A phenylalanine, set in a loop beside a glutamate, stood out at a site otherwise built largely of β-strands with aliphatic or small side chains. The site belonged to the arginine repressor of Streptococcus pneumoniae, and the binder was a helical miniprotein of 93 residues. All structures and binding outcomes here were computed, and none came from an experiment.

Target sequence: MRKRDRHQLIKKMITEEKLSTQKEIQDRLEAHNVCVTQTTLSRDLREIGLTKVKKNDMVYYVLVNETEKIDLVEFLSHHLEGVARAEFTLVLHTKLGEASVLANIVDVNKDEWILGTVAGANTLLVICRDQHVAKLMEDRLLDLMKDK

Starting binder: SPIRSENAYYTVFAFIAAYLEGRPYPGSSGYNPEVTLAMLPLFEHFSEERRKRLRPIVIRGYRKLLREGKDMTPEQRAEAERRLREVEEEAAQ

The predicted pose of the binder on its target:
Amino acid sequence: MRKRDRHQLIKKMITEEKLSTQKEIQDRLEAHNVCVTQTTLSRDLREIGLTKVKKNDMVYYVLVNETEKIDLVEFLSHHLEGVARAEFTLVLHTKLGEASVLANIVDVNKDEWILGTVAGANTLLVICRDQHVAKLMEDRLLDLMKDK
Amino acid sequence: SPIRSENAYYTVFAFIAAYLEGRPYPGSSGYNPEVTLAMLPLFEHFSEERRKRLRPIVIRGYRKLLREGKDMTPEQRAEAERRLREVEEEAAQ
């Protein structure tokens, strides 16, 4: 089965059922004679843009673009080890290997406030529309990170 | 205050190097003028030693952007030209 067809099958399955784990998705794919490794499936889920939500004491996968708008700044605040700003660019420090995943989440969820991202191994650069936006985001990130 | 992160430095360097070589940088939104004009001047916010190392490829980056950049607004072009002059003048000292 081609990657595009596999992704469409995954999207259909999460729309029709409340699936809570990667294992559950893998088992459903196997029931359709689609066998993938955990590594391949994990990559698929990131490329599709799935996230988990909690509603009515249930946690399950949803498509990010099909959900209520997530608060991107609040989400990022839980995954950063540091924040700095240079003009209209945020310099975000992440755990090793997380910057690319966070960049994908930003790109999928970005408002008109964010023009783009550049990810390294543990550094995520977020290019904001202007310096005022970058300052507002920096301040909010720092406030949220203090409250943890 | 200066960006102290070694990994931020390597990220900026790797992005500009890939840009100059015409290679994709998989961890980026691309080489559009908005992203490129944010990344090139970022070098000014590093320490003096890191600025010295980045400056030559930053100059080449501005020249490539001005020569080959698509969809640049007059304001973006003027900004790139101004920053290139400043970096070149600083390098001549």

Each mutant was made from, and compared with, the best design so far, called the reference. The starting binder was the first reference.

With A8S, S29T and L42V, the binder showed a large predicted loss in affinity, and no reliable pose emerged. Binder Ala8 had grazed target Val91 and Thr123, and Leu42, on helix 2, had rested against target Thr89. The binder's loop residue Ser29 had touched target Gly116 and hydrogen-bonded to Asp107 and the Thr117 backbone. Threonine's extra methyl might have crowded that spot, but the edits could not be judged separately.

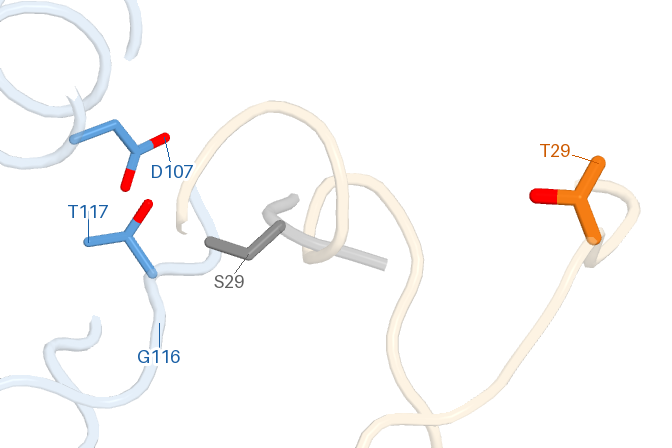
S29T laid onto the reference pose near target Asp107, Gly116 and Thr117, with the old side chain gray, the new one orange and target residues blue. Here and below, any dashes link polar atoms that lie close in one sampled model; the description keeps to bonds found in a majority of the models.

The predicted effect of L42K alone was much weaker binding. The leucine's contact with target Thr89 gave way to no dependable pose, perhaps because a charged amine was costly to bury against the strand.

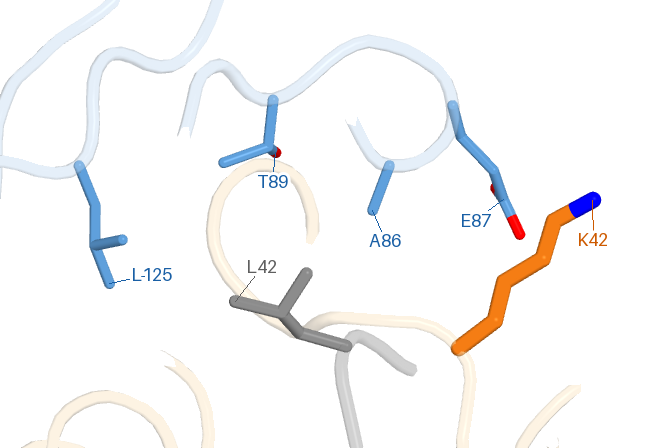
L42K laid onto the reference pose near target Ala86, Glu87, Thr89 and Leu125.

L42W left the modelled hold on the target far looser, again without a credible complex. Tryptophan kept the position hydrophobic, so the space by target Thr89 apparently demanded the right size and shape as well.

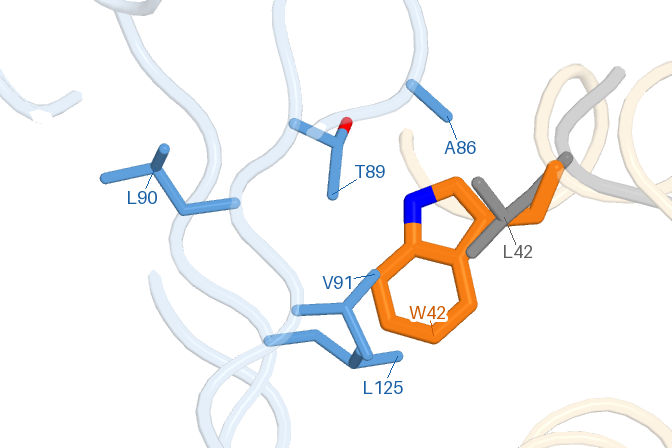
L42W laid onto the reference pose near target Ala86, Thr89, Val91 and Leu125.

For the S28N, E34Q and L42V mutant, computed binding deteriorated sharply, and its placement was uncertain. Binder Ser28 had lain against target Val118, and Glu34 against target Leu115. The shorter, β-branched valine may have fitted poorly at target Thr89, though L42V was never tested alone.

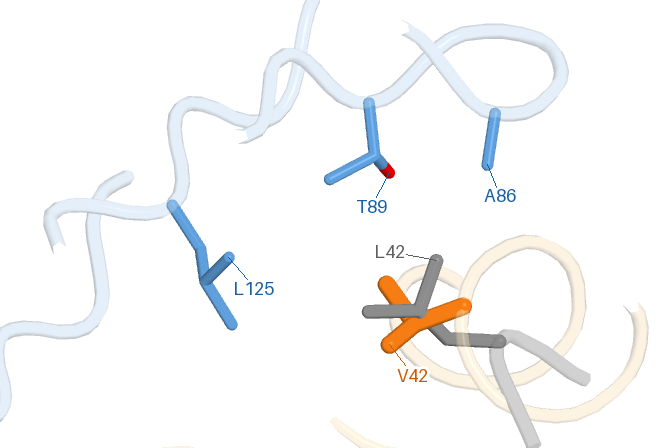
L42V laid onto the reference pose near target Ala86, Thr89 and Leu125.

Relative to the reference, I3V, F15Y and L37V were predicted to disfavor complex formation. Binder Ile3 had met target Val91, Phe15 on helix 1 had met target Val118, and Leu37 had brushed target Phe88. Shortening aliphatic side chains or adding a hydroxyl could have spoiled this nonpolar packing, but no trustworthy pose was available to show it.

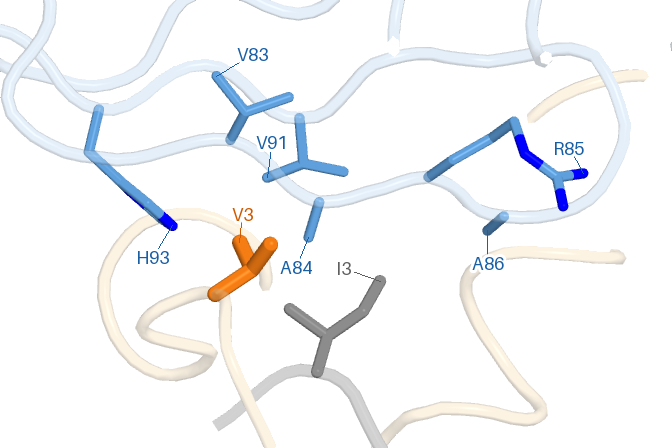
I3V laid onto the reference pose near target Ala84, Ala86 and Val91.

After Y25D, E34D and R83S, predicted affinity fell steeply and the pose was unresolved. Binder Tyr25 had covered target Val118 and hydrogen-bonded to the Ala119 backbone, a reach that aspartate lacks. The other edits shortened the side chain at target Leu115 and removed the binder arginine that formed a salt bridge with target Glu87. Any of these could have contributed.

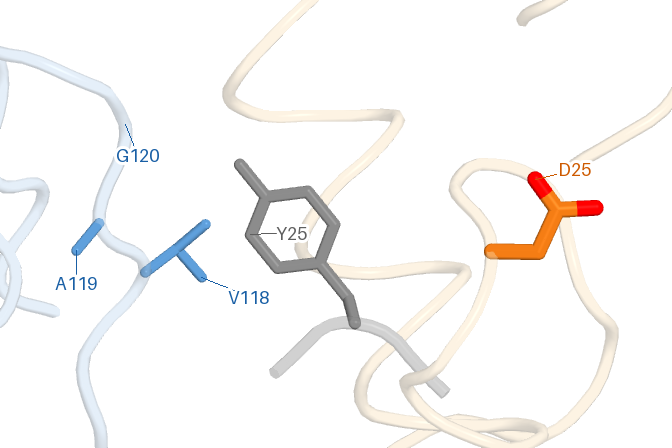
Y25D laid onto the reference pose near target Val118, Ala119 and Gly120.

The predicted effect of P41R was stronger binding, and this mutant became the reference. Binder Pro41, on helix 2, had made no lasting contact, whereas the arginine formed a salt bridge with target Glu87 and lay against Phe88. Its charged tip and long stem suited this acidic and aromatic pair. That apparently outweighed the loss of binder Ile3's contact with target Val91, Ser28's with Val118, and Ser29's backbone hydrogen bond with Thr117.

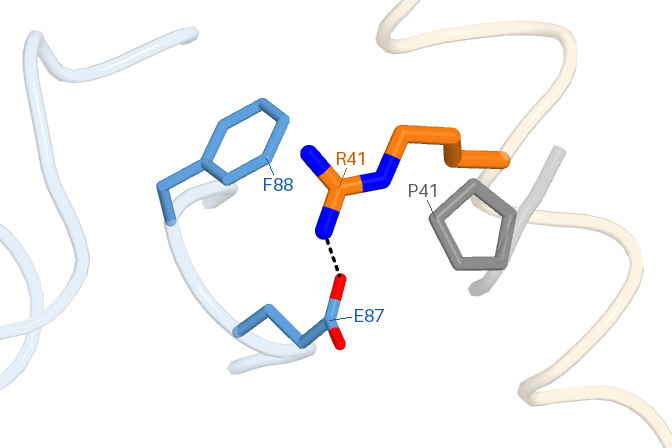
P41R with target Glu87 and Phe88.

M39W left the computed hold much looser, with no convincing pose. Binder Met39, on helix 2, had nestled against target Val118 and Leu125, where a rigid indole probably could not follow the path of the flexible methionine.

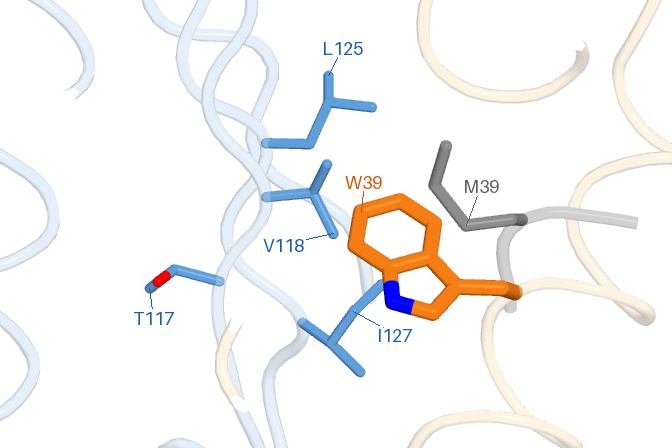
M39W with target Thr117, Val118, Leu125 and Ile127.

For the L42Y mutant, modelled binding deteriorated greatly. The tyrosine kept the contact with target Thr89 and also reached Ala86 and Val91, while binder Asn7 stopped packing against target Asn122. Touching more of the target evidently did not mean fitting it better.

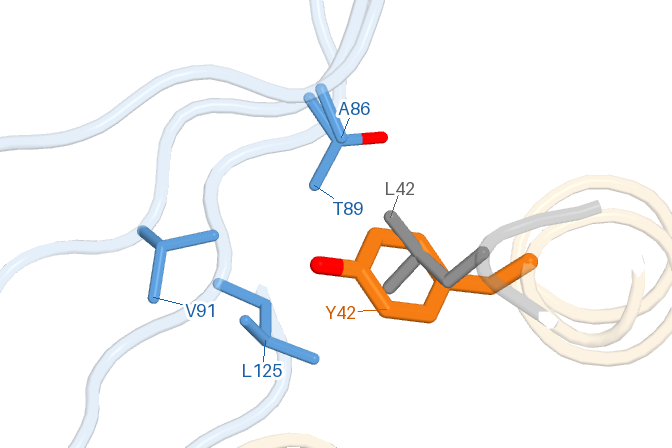
L42Y with target Ala86, Thr89, Val91 and Leu125.

F13Y, T36V and L42Y together were predicted to strongly disfavor the complex. Binder positions 13 and 36 had no steady target contact before or after, and Tyr42 again spanned target Ala86, Thr89 and Val91. The binder's Ser28 and Ser29 regained contacts, while its Ile3 left target Ala86. L42Y could have accounted for the result by itself.

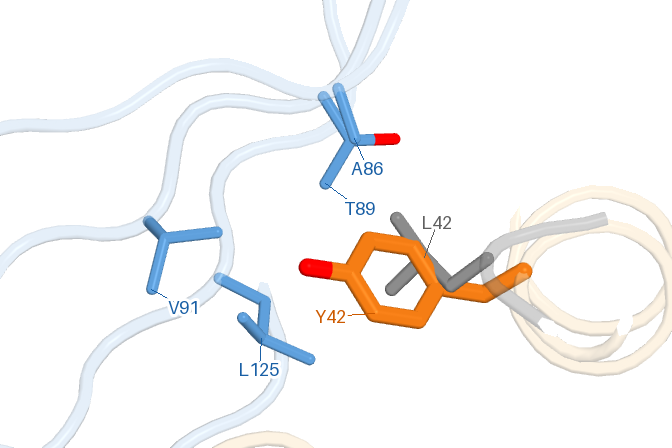
L42Y in the combined mutant, with target Ala86, Thr89, Val91 and Leu125.

After H45Y, the binder showed a large computed loss in affinity. At this helix 2 position, tyrosine lay against target Ala86 and Glu87 just as histidine had, though binder Asn7 lost its packing with target Asn122. The larger ring may have fitted poorly, but the contacts gave no clear explanation.

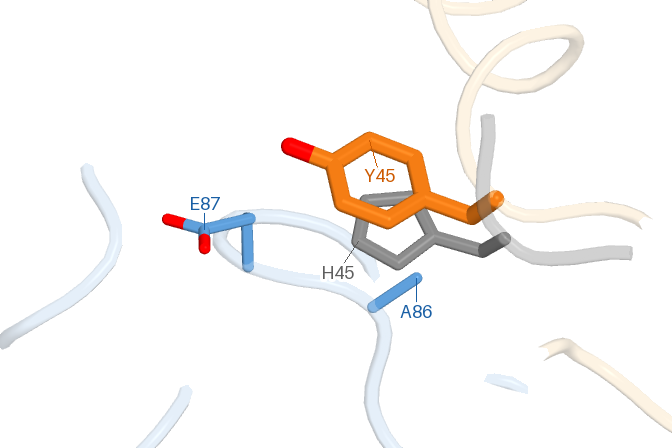
H45Y with target Ala86 and Glu87.

The expected effect of V35L, M39L and R83E was far weaker binding. Binder Val35 had only skimmed the target, whereas Leu35 pressed on target Gly116 and Ile127. Binder Leu39 kept target Val118 but traded Leu125 for Ile127, which binder Ala38 no longer touched. Position 83 had no stable contact with either charge. The reshuffled packing of helix 2 was a plausible cause, though no edit was isolated.

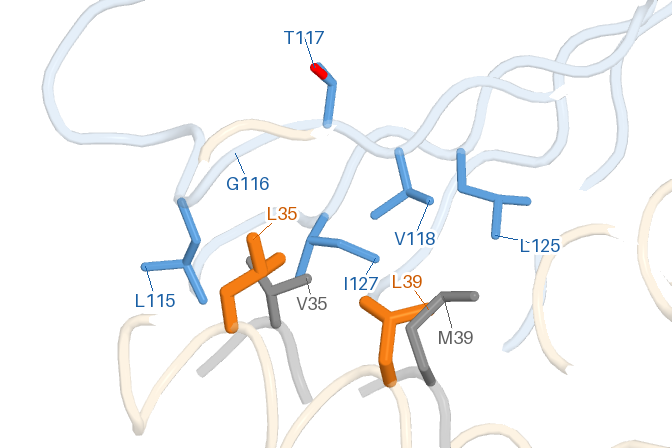
V35L and M39L with target Gly116, Val118, Leu125 and Ile127.

N7G, F13Y and S47P left the predicted hold tighter, and all three were carried into the new reference. Binder Asn7, on helix 1, had touched and hydrogen-bonded to target Asn122, while glycine merely grazed Asn122 and Thr123. Binder positions 13 and 47 stayed clear of the target. The contacts did not explain the gain, and no single edit could be credited.

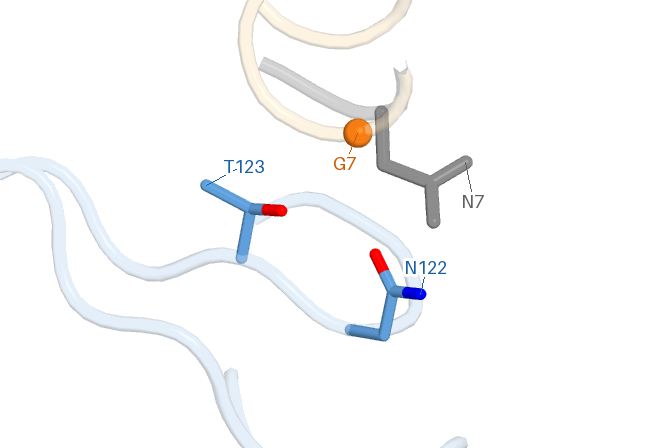
N7G with target Asn122 and Thr123.

For the A8Q, V12I and L42E mutant, predicted binding deteriorated severely, and no firm pose was found. Binder Ala8 and Val12 had sat at the fringe of contact, the first near target Val91 and Thr123, the second near Leu125. Both grew larger, while a carboxylate replaced the leucine at target Thr89. Burying that charge was a likely liability, though not one tested alone.

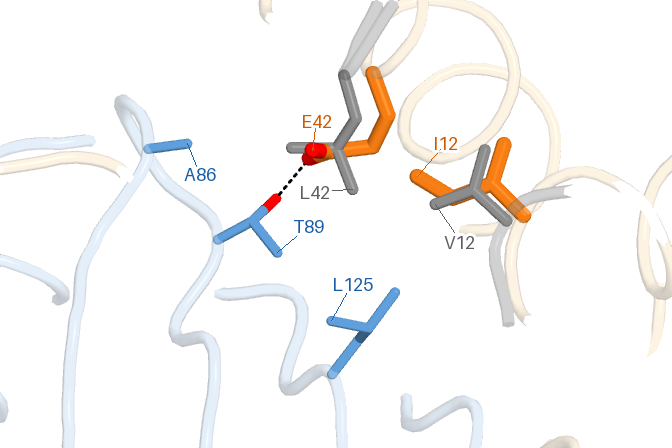
L42E and V12I with target Ala86, Thr89 and Leu125.

I3L, Y25W and S28F were predicted to leave complex formation about as favorable as before, so the reference stayed. Binder residue 3 moved from target Ala86 to Val91. Binder Trp25 still covered target Val118, joined by Phe28 where serine had hardly reached, and binder His45 gained a hydrogen bond to target Glu87. However, the hydrogen bonds from binder residues 25 and 27 to the target Ala119 backbone vanished. Gains and losses may have cancelled.

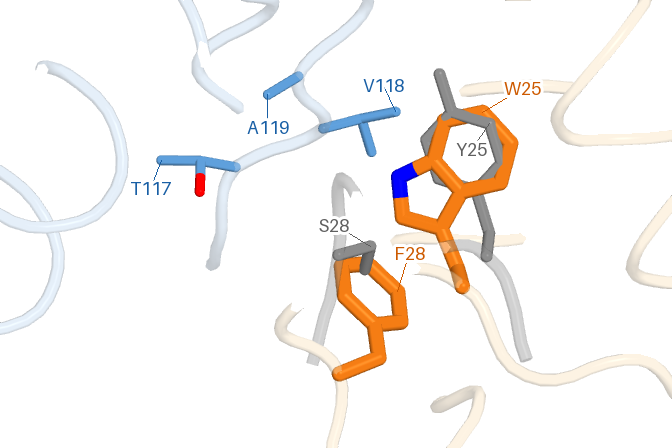
Y25W and S28F with target Thr117, Val118 and Ala119, the old binder laid onto the new pose.

After L42Y on this newer reference, predicted affinity dropped markedly. The tyrosine spread from target Thr89 to Ala86 and Val91 as before, and binder Thr11 gained contact with target Val118. With glycine now at binder position 7, the earlier loss of Asn7 packing looked unlikely to be the main cause.

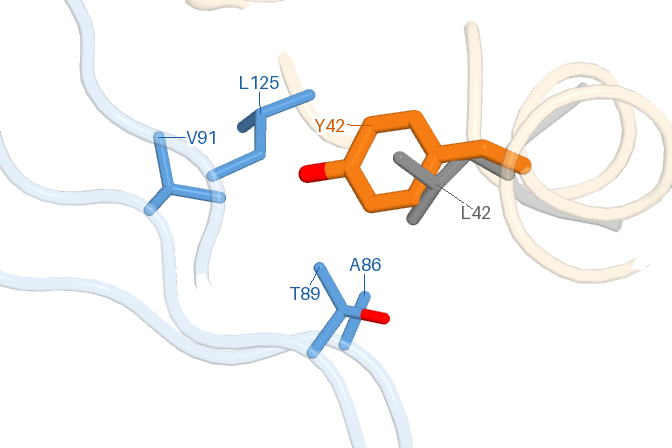
L42Y in the Gly7 background, with target Ala86, Thr89, Val91 and Leu125.

The computed effect of E89A was binding neither stronger nor weaker, and the edit was not kept. Binder position 89, on helix 4, did not engage the target as glutamate or alanine. A new hydrogen bond from binder His45 to target Glu87 brought no evident benefit.

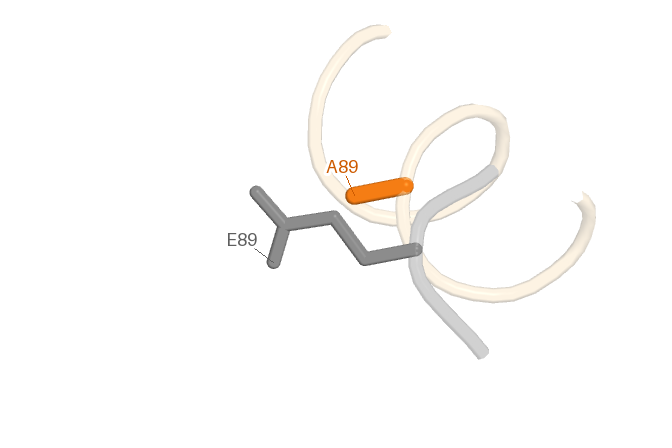
E89A, with no target residue close enough to be drawn.

L42Y, R53K and I57L left the modelled hold far looser. The conservative edits on helix 3 made no steady target contact, and binder Tyr42 once more lay across target Ala86, Thr89 and Val91, making it the probable cause.

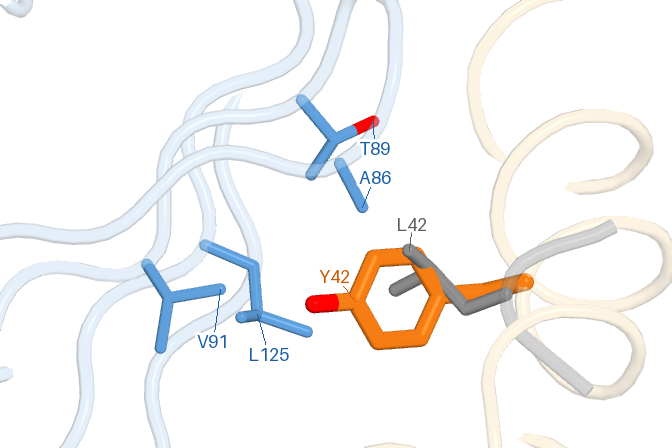
L42Y in the mutant with helix 3 edits, with target Ala86, Thr89, Val91 and Leu125.

The best design carried N7G, F13Y, P41R and S47P. It was predicted to bind far better than the starting binder, with a confidently modelled interface.

Final binder: SPIRSEGAYYTVYAFIAAYLEGRPYPGSSGYNPEVTLAMLRLFEHFPEERRKRLRPIVIRGYRKLLREGKDMTPEQRAEAERRLREVEEEAAQ

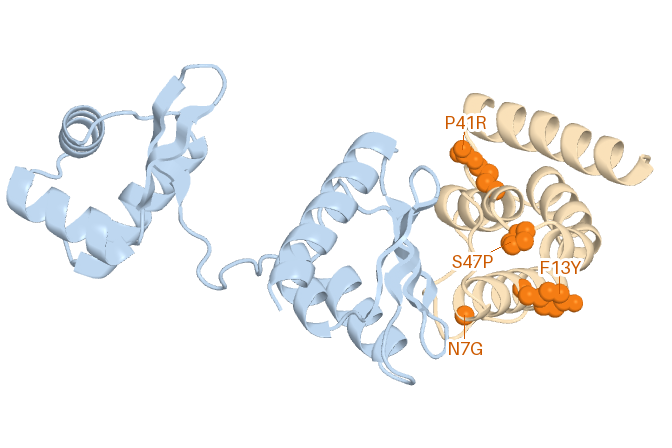
The final complex, with the target pale blue, the binder pale orange and side chains that differ from the start as orange spheres.

The predictions favored an interface centered on binder helix 2. They preferred arginine at 41 for target Glu87 and Phe88, leucine at 42 against target Thr89, methionine at 39 on target Val118 and Leu125, and histidine at 45 beside target Ala86 and Glu87. Binder Ala38 met target Phe88 and Ile127, and Glu34 met target Leu115. Alongside this helix, binder Thr11 touched target Gly120 and Leu125, Phe15 and Tyr25 covered target Val118, and Tyr25 and Gly27 hydrogen-bonded to the target Ala119 backbone. Combined edits suggested that binder position 25 could take another aromatic residue and that position 7 did not need its hydrogen bond. What the predictions most clearly disfavored was charge or aromatic bulk at binder position 42, tryptophan at 39 and tyrosine at 45.